Minibinder variants against a DUF488 domain-containing protein

The target is a DUF488 domain-containing protein from Methanobacteriaceae.

Target sequence: MTRKVFTIGHSNHPFSRFMELIQKQGVQMVVDVRTRPYSKYTPYFSKKPLEEGLKEYHLEYVYLGKKMGGKPDDPRFYHDGELLYHLIEDDAKYQEGLIQLLELAGDNQVVVMCSEEDPFHCHRHHLISQSLLKHGFSITHIRGNGDLEKVRSDYQARLF

Starting binder sequence: MTAREIKREIKPLVQIYVLLRRAVRRNGGSPEGKRAVEILSPIIIRMFAEDRRVKRREAAARNQ

This is the structural model for those sequences.
């Protein structure tokens, strides 16, 4: 059985639009992977309001951004000022978060959430989705217009 | 075991898992090394699952 994970960027969507997008896919749990789970312009996506809003729809909220965030402060993940995702992926803290995510996604229909709408500018595609692919998951990006984009390996994408 | 005790055991197992992954990478991925890495991640997954199950049981006990 192929296990599925969805991803979404909350963008500046109204909360009702965000809920529509994830509920259409039967999501049971939102896993927040933002290093800083705050949203100035859409405060209902900040951690506490978001968890409360999701609870009203009987969806669970899990915060994994401390372990899996895309903007680490540690300079060892950088080379010549450029963040290198393979260095994060090799880190024990990231692997702890990833294995926790694997457990959650094996028991629930999960959506992994960050703020950026475009997954190709976000660690949710280049780091987290790539890790999940290696573990045999099928991953789908939910786009802001409602389109679904199946994830391919960055290696496979380079070959085409 | 309590949920806290389970979580305390997870961290060193993840550290071992990472060390094994690095060793497999350096040694060209011998069949034995690859198998060891593949075995350890499901064990840690099951520990996370047990942590969640124990947390639910502890919460239920407080409500009785």
């Amino acid at each position: 059985m192929t296990r599925k994970v969805f991803t979404i960027g909350h963008s500046n969507h109204p909360f009702s639009r965000f809920m529509e997008l994830i509920q259409k896919q039967g999501v049971q749990m939102v896993v927040d992977v933002r290093t800083r789970p705050y949203s100035k312009y859409t405060p209902y996506f900040s951690k506490k309001p978001l968890e409360e809003g999701l609870k009203e729809y009987h969806l669970e909220y899990v915060y994994l951004g401390k372990k899996m965030g895309g903007k680490p402060d540690d300079p060892r993940f950088y080379h010549d000022g450029e963040l290198l995702y393979h260095l994060i992926e090799d880190d024990a803290k990231y692997q702890e978060g990833l294995i926790q995510l694997l457990e959650l996604a094996g028991d629930n229909q999960v959506v992994v959430m960050c703020s950026e709408e475009d997954p190709f500018h976000c660690h949710r595609h280049h780091l987290i989705s790539q890790s999940l692919l290696k573990h045999g998951f099928s991953i789908t990006h939910i786009r802001g217009n409602g389109d679904l984009e199946k994830v391919r390996s960055d290696y496979q994408a380079r070959l085409f | 075991m309590t949920a806290r005790e389970i979580k305390r055991e997870i961290k060193p197992l993840v550290q071992i898992y990472v060390l094994l992954r690095r060793a497999v990478r350096r040694n060209g991925g011998s069949p034995e090394g690859k198998r060891a890495v593949e075995i350890l991640s499901p064990i840690i997954i099951r520990m996370f699952a047990e942590d969640r199950r124990v947390k639910r049981r502890e919460a239920a006990a407080r409500n009785q």

All structures and binding effects here are predicted, not measured, and could be mistaken.

Within the binder, the R52H swap greatly decreases predicted affinity for the target. In the starting design, R52 on helix 2 forms salt bridges with target E103 and D107 and lies against L104. Histidine is shorter and mostly uncharged, so it probably cannot serve this acidic pair, and the variant has no reliable placement on the target.

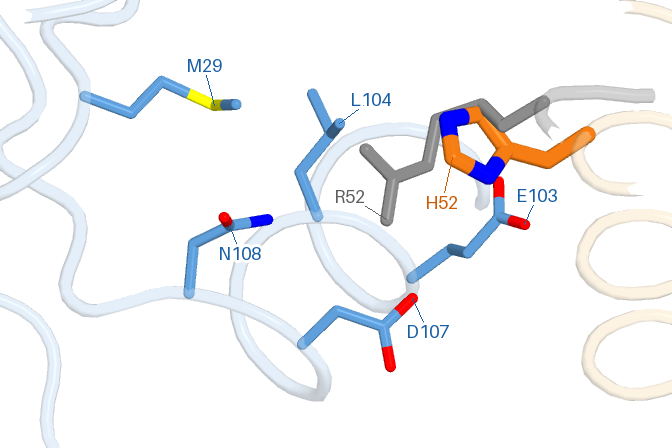
R52H near target E103, L104 and D107, with the old side chain in gray, the new one in orange and target residues in blue. Each close-up shows one of several predicted models, with close polar atoms joined by dashes; the text goes by what most predictions agree on, which may be fewer bonds.

D51K in the binder gives what is likely a better binder than the starting design. Neither residue makes a lasting target contact from this spot on helix 2, so the contacts do not explain the gain, though extra positive charge may suit the acidic surface nearby. D51K is carried forward into the parent sequence, the best design so far, on which each new variant is built.

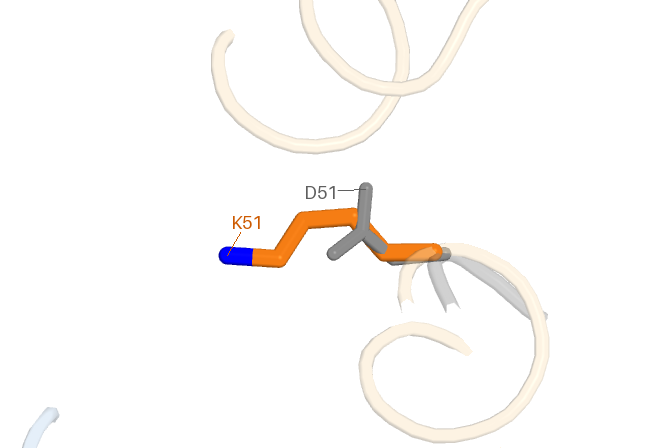
D51K, with no target residue close enough to be drawn.

R21M/R52D/R56Q is likely very detrimental to binding relative to the parent sequence. The variant cannot be placed with confidence. In the parent, binder R21 bonds to the side chain and backbone of target E89, R52 pairs with E103 and D107, and R56 with E60. The swaps remove all these positive charges, and D52 would face other acids, but their separate costs are unknown.

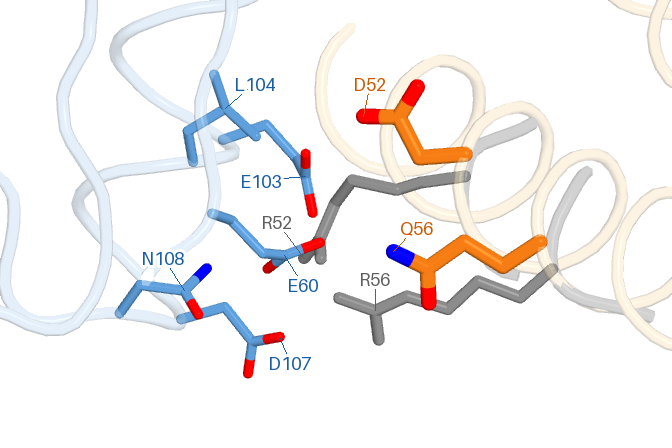
R52D and R56Q laid onto the parent's pose, near target E60, E103 and D107.

The V14Q swap sharply lowers the binder's predicted affinity. V14 on helix 1 nestles against target A92, Q95 and E96, whereas the glutamine variant finds no dependable binding arrangement. The likely reason is that this close approach suits a compact nonpolar side chain better than a longer, polar one.

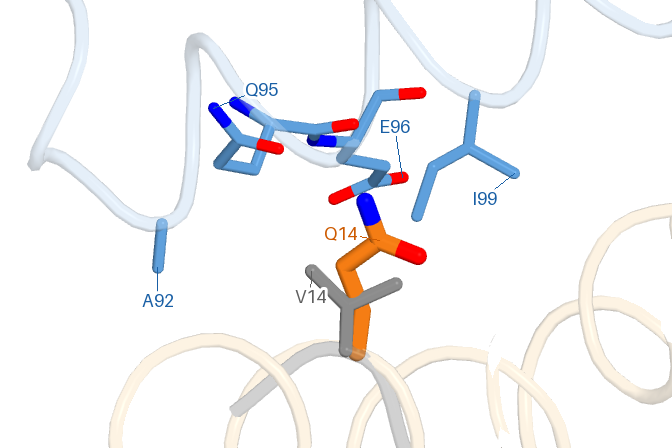
V14Q laid onto the parent's pose, near target A92, Q95 and E96.

Y17A/V18T/I44V yields what is likely a much poorer binder than the parent sequence. Binder Y17 and I44 meet target I99 from different helices, and V18 rests against A92 and Q95. Trimming the first two and making the third polar plausibly thins the hydrophobic center of the interface. The model no longer settles on a pose, and no single swap can be blamed.

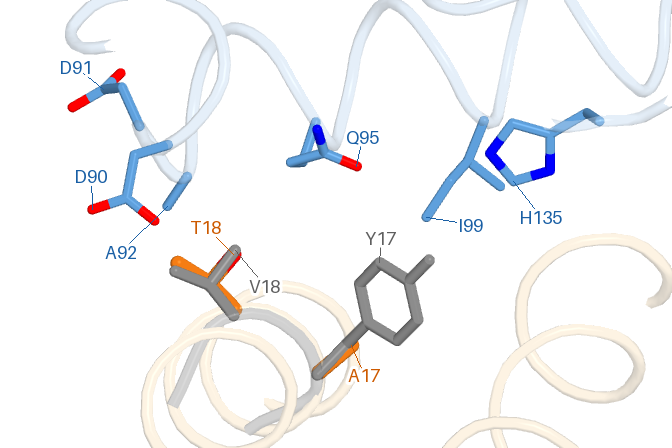
V18T and Y17A laid onto the parent's pose, near target A92, Q95 and I99.

Relative to the parent sequence, R21N is expected to harm binding severely. R21 reaches from helix 1 to target E89, making both a salt bridge and a hydrogen bond to its backbone. Asparagine can donate hydrogen bonds but lacks the length and charge, which probably explains why the variant's docking is uncertain.

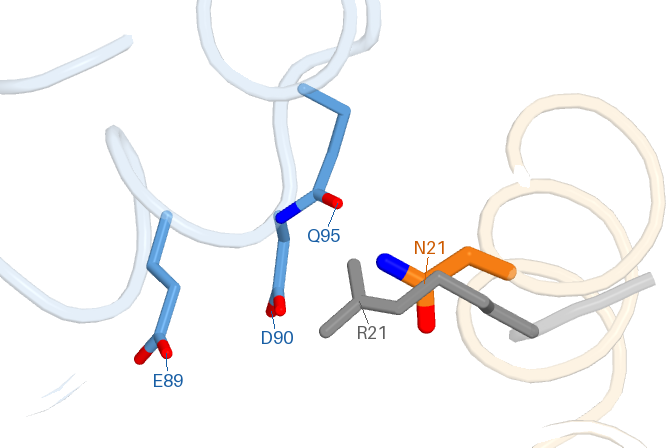
R21N near target E89, D90 and Q95.

Within the binder, V18Y/R21L/F48L causes a large drop in computed affinity. No trustworthy pose remains. Tyrosine may crowd target A92 and Q95 where V18 fits, L21 cannot form a salt bridge with E89, and L48 is smaller than the ring that spans E96, I99, Q100 and E103. Losing R21 could be enough, given R21N, so little is learned about the other swaps.

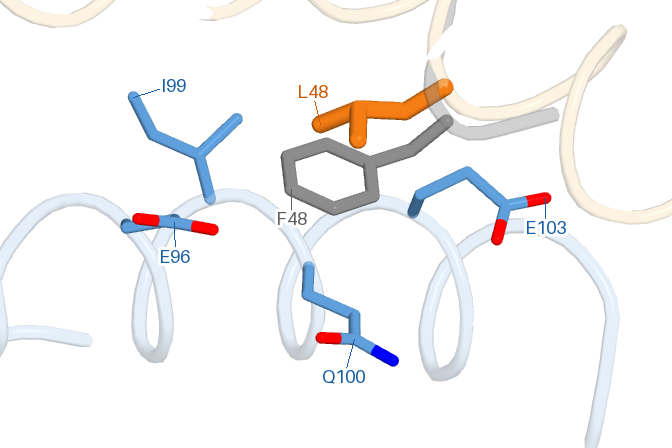
F48L laid onto the parent's pose, near target E96, I99, Q100 and E103.

V18I/A49M/R52K likely makes a far weaker binder than the parent sequence. Its position on the target is unresolved. I18 adds bulk where valine meets target A92 and Q95, and M49 does so where alanine meets E103. K52 keeps the charge but lacks arginine's broad guanidinium group for bridging E103 and D107. Either crowding or poorer pairing could be responsible.

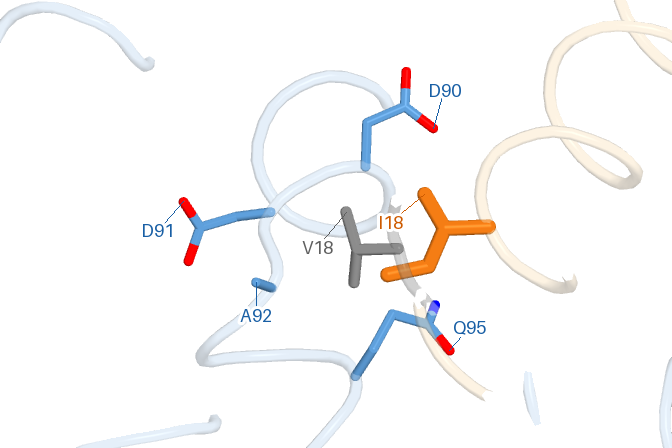
V18I near target D90, A92 and Q95.

V14Y/S41D/F48Y is predicted to be highly unfavorable for binding compared with the parent sequence. The model offers no convincing complex. A large ring replaces compact V14 beside target A92, an acid replaces S41, which only grazes H135, and F48 gains a hydroxyl near I99 and Q100. Crowding at binder position 14 would agree with V14Q, but is not isolated here.

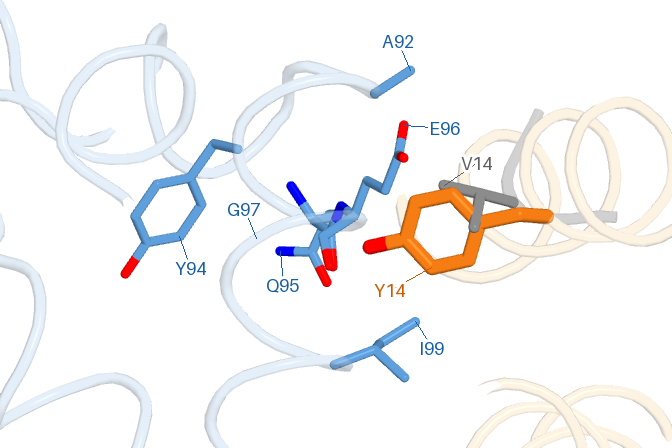
V14Y laid onto the parent's pose, near target A92, Q95 and E96.

The F48M swap markedly decreases the binder's modelled affinity. Methionine touches the same target residues as phenylalanine, namely E96, I99, Q100 and E103, so the identity of the contacts does not explain the loss. A flat, rigid ring may cover this stretch of target helix better than a narrow, flexible chain.

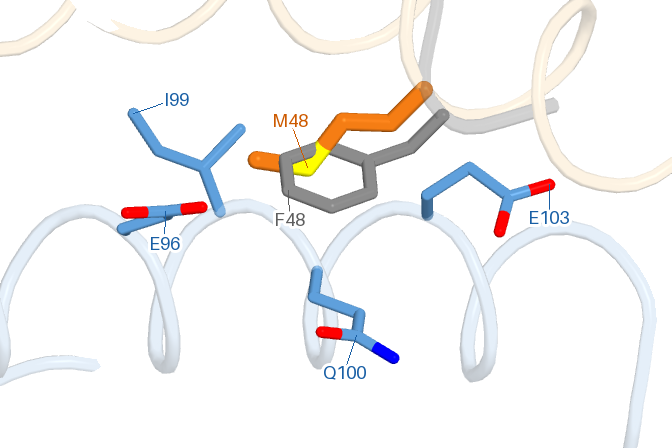
F48M near target E96, I99, Q100 and E103.

R21Y/A49T/R52A in the binder is likely far poorer than the parent sequence. The variant gives up the arginines that hold target E89 at one end of the site and E103 and D107 at the other, and puts a branched residue where A49 sits close to E103. Its lack of a well-defined pose fits the earlier single swaps at R21 and R52.

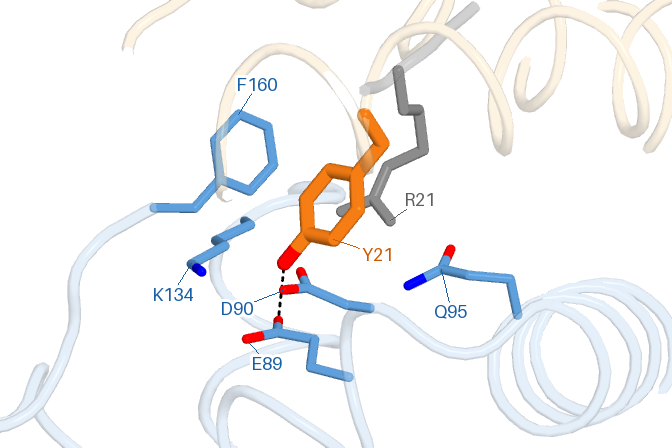
R21Y near target E89, D90 and Q95.

I44H/I45L/F48Q is likely to be strongly detrimental to binding relative to the parent sequence. The original residues form a nonpolar strip on helix 2 that covers target I99, with I45 also reaching L102 and E103. Histidine and glutamine make the strip more polar, while leucine reshapes it. Together they may bury I99 poorly, and the variant does not dock reliably.

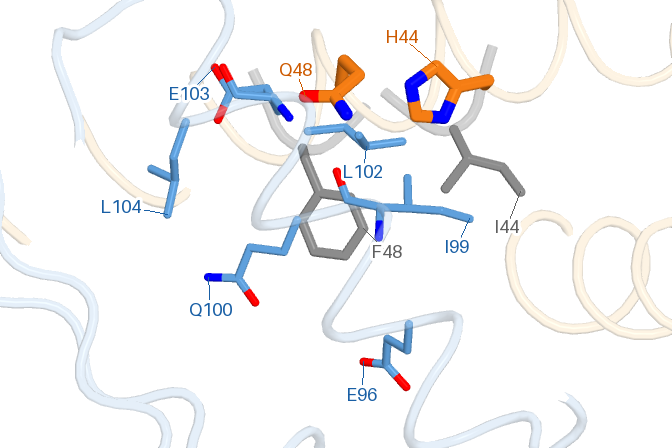
F48Q and I44H laid onto the parent's pose, near target I99, Q100 and E103.

Within the binder, Y17F/F48Y/R56W greatly reduces predicted affinity. Y17, which touches target I99, loses its hydroxyl, F48 gains one in the middle of the interface, and R56 loses the charge it offers to E60. With no credible pose to inspect, the cause stays open. Both variants containing F48Y fare badly, but each carries other swaps.

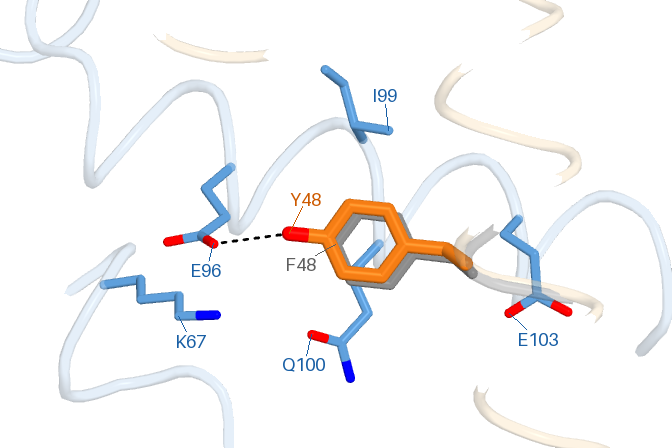
F48Y near target E96, I99, Q100 and E103.

E50Q in the binder is likely on par with the parent sequence, and is not kept. Neither side chain engages the target steadily from this position on helix 2. Removing a negative charge is thus not automatically helpful, which cautions against explaining D51K by net charge alone.

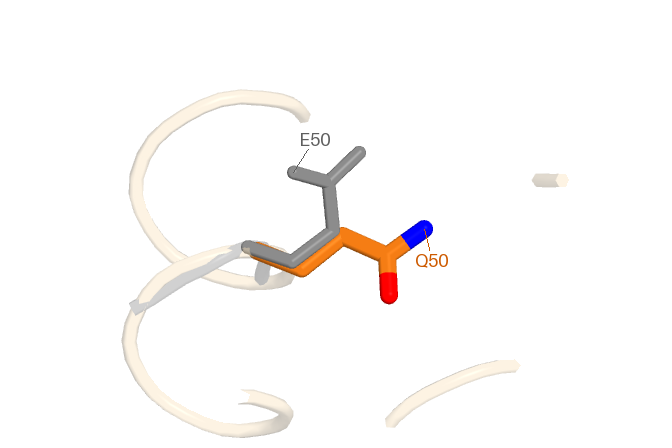
E50Q, with no target residue near enough to be shown.

V14R/R22Y/A49N is expected to be very damaging to binding relative to the parent sequence. The binder's placement becomes doubtful. Tyrosine cannot reproduce the salt bridge from R22 to target D90, whose backbone that arginine also bonds. Meanwhile, larger polar residues replace V14 near A92 and A49 near E103. Any of these could contribute.

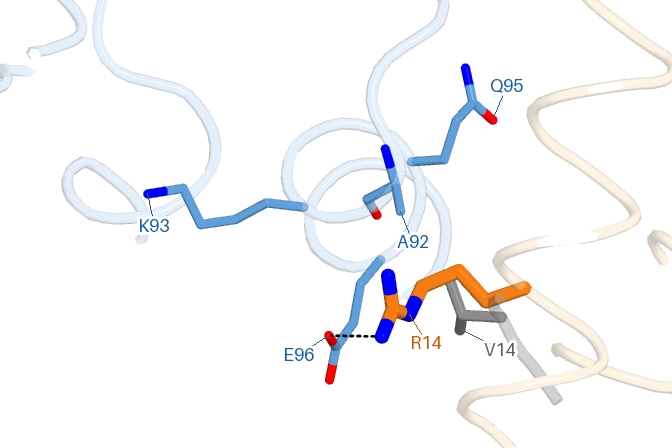
V14R near target A92, Q95 and E96.

The K11R swap leaves the binder's predicted affinity essentially unchanged, and is not carried forward. Both residues only brush target E96 from helix 1. The salt bridge between binder R56 and target E60 disappears in this variant without evident cost, suggesting that it is a minor part of the interface.

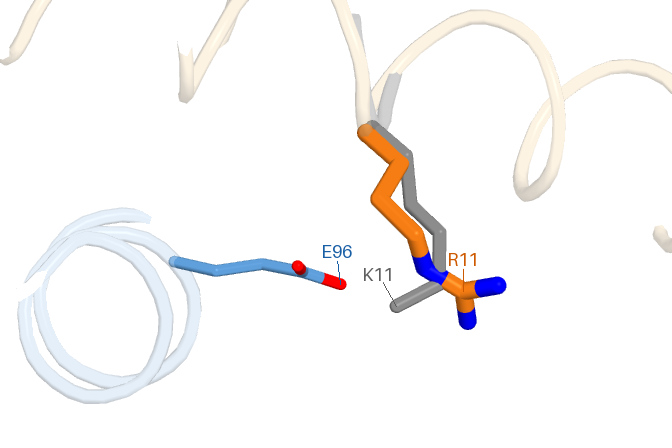
K11R beside target E96.

S41L/P42S/R46A gives what is likely a better binder than the parent sequence. Where S41 skims target H135, L41 lies against I99, extending the nonpolar strip of helix 2. Positions 42 and 46 have no steady target contact before or after, though removing a proline may steady the helix. Elsewhere, binder R21 gains a salt bridge with D90 and V24 meets F160, while R25 loses D90 and approaches the like-charged K134. Leucine is a plausible contributor, but is not tested alone. All three swaps join the parent sequence.

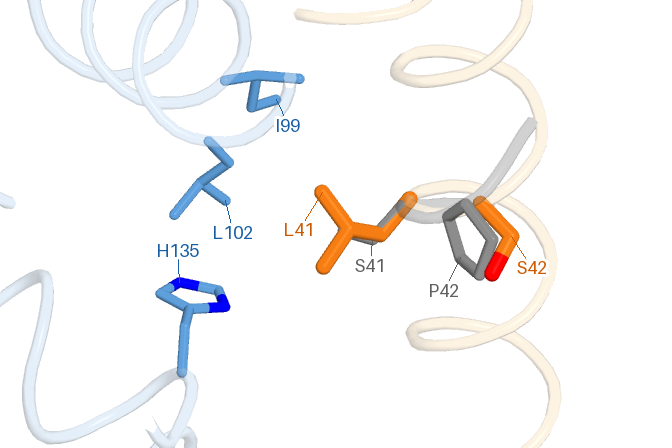
S41L and P42S near target I99, L102 and H135.

V24L/L41Y/I44F is likely to impair binding greatly relative to the parent sequence. L24 still touches target F160 and F44 still touches I99, but Y41 leaves I99 for L102, H135 and L159. Binder R21 trades its bond to the E89 backbone and its D90 salt bridge for contacts with L159 and F160, while R25 leaves K134 and regains D90. The bulkier side chains may push the binder out of its better fit, though their individual effects cannot be separated.

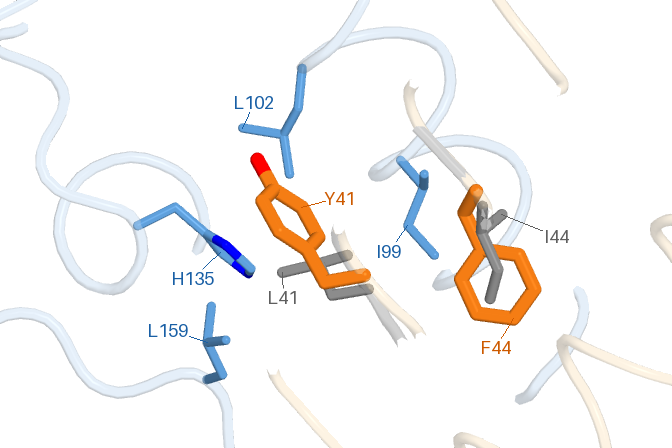
L41Y and I44F near target I99, L102, H135 and L159.

The best design overall is D51K/S41L/P42S/R46A, which has a confidently modelled interface and is predicted to bind far better than the starting design.

Final binder sequence: MTAREIKREIKPLVQIYVLLRRAVRRNGGSPEGKRAVEILLSIIIAMFAEKRRVKRREAAARNQ

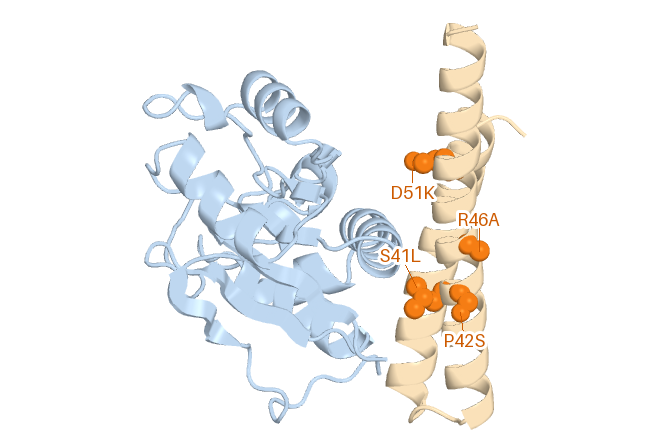
The final complex, with the target in pale blue, the binder in pale orange and side chains that differ from the start as orange spheres.

For this target, the predictions favor a close-fitting hydrophobic center flanked by arginines. Binder Y17, L41, I44 and F48 surround target I99, and I45 lies against L102 and E103. Compact V14 and V18 sit against A92 and Q95, and A49 against E103. At one end, R21 and R22 engage target E89 and D90 through both side chains and backbone, and at the other, R52 bridges E103 and D107. V24, R25, K34 and V37 also meet target F160, although their value is not tested separately.

The clearest predicted preferences, from single swaps, are valine at binder position 14, arginine at 21 and 52, phenylalanine at 48 and, away from the contacts, lysine at 51. Leucine at 41 is favored in combination with S42 and A46, while positions 11 and 50 tolerate the conservative swaps tried. The predictions argue against removing the anchoring arginines, making the residues around I99 more polar, or adding bulk where the binder already fits closely.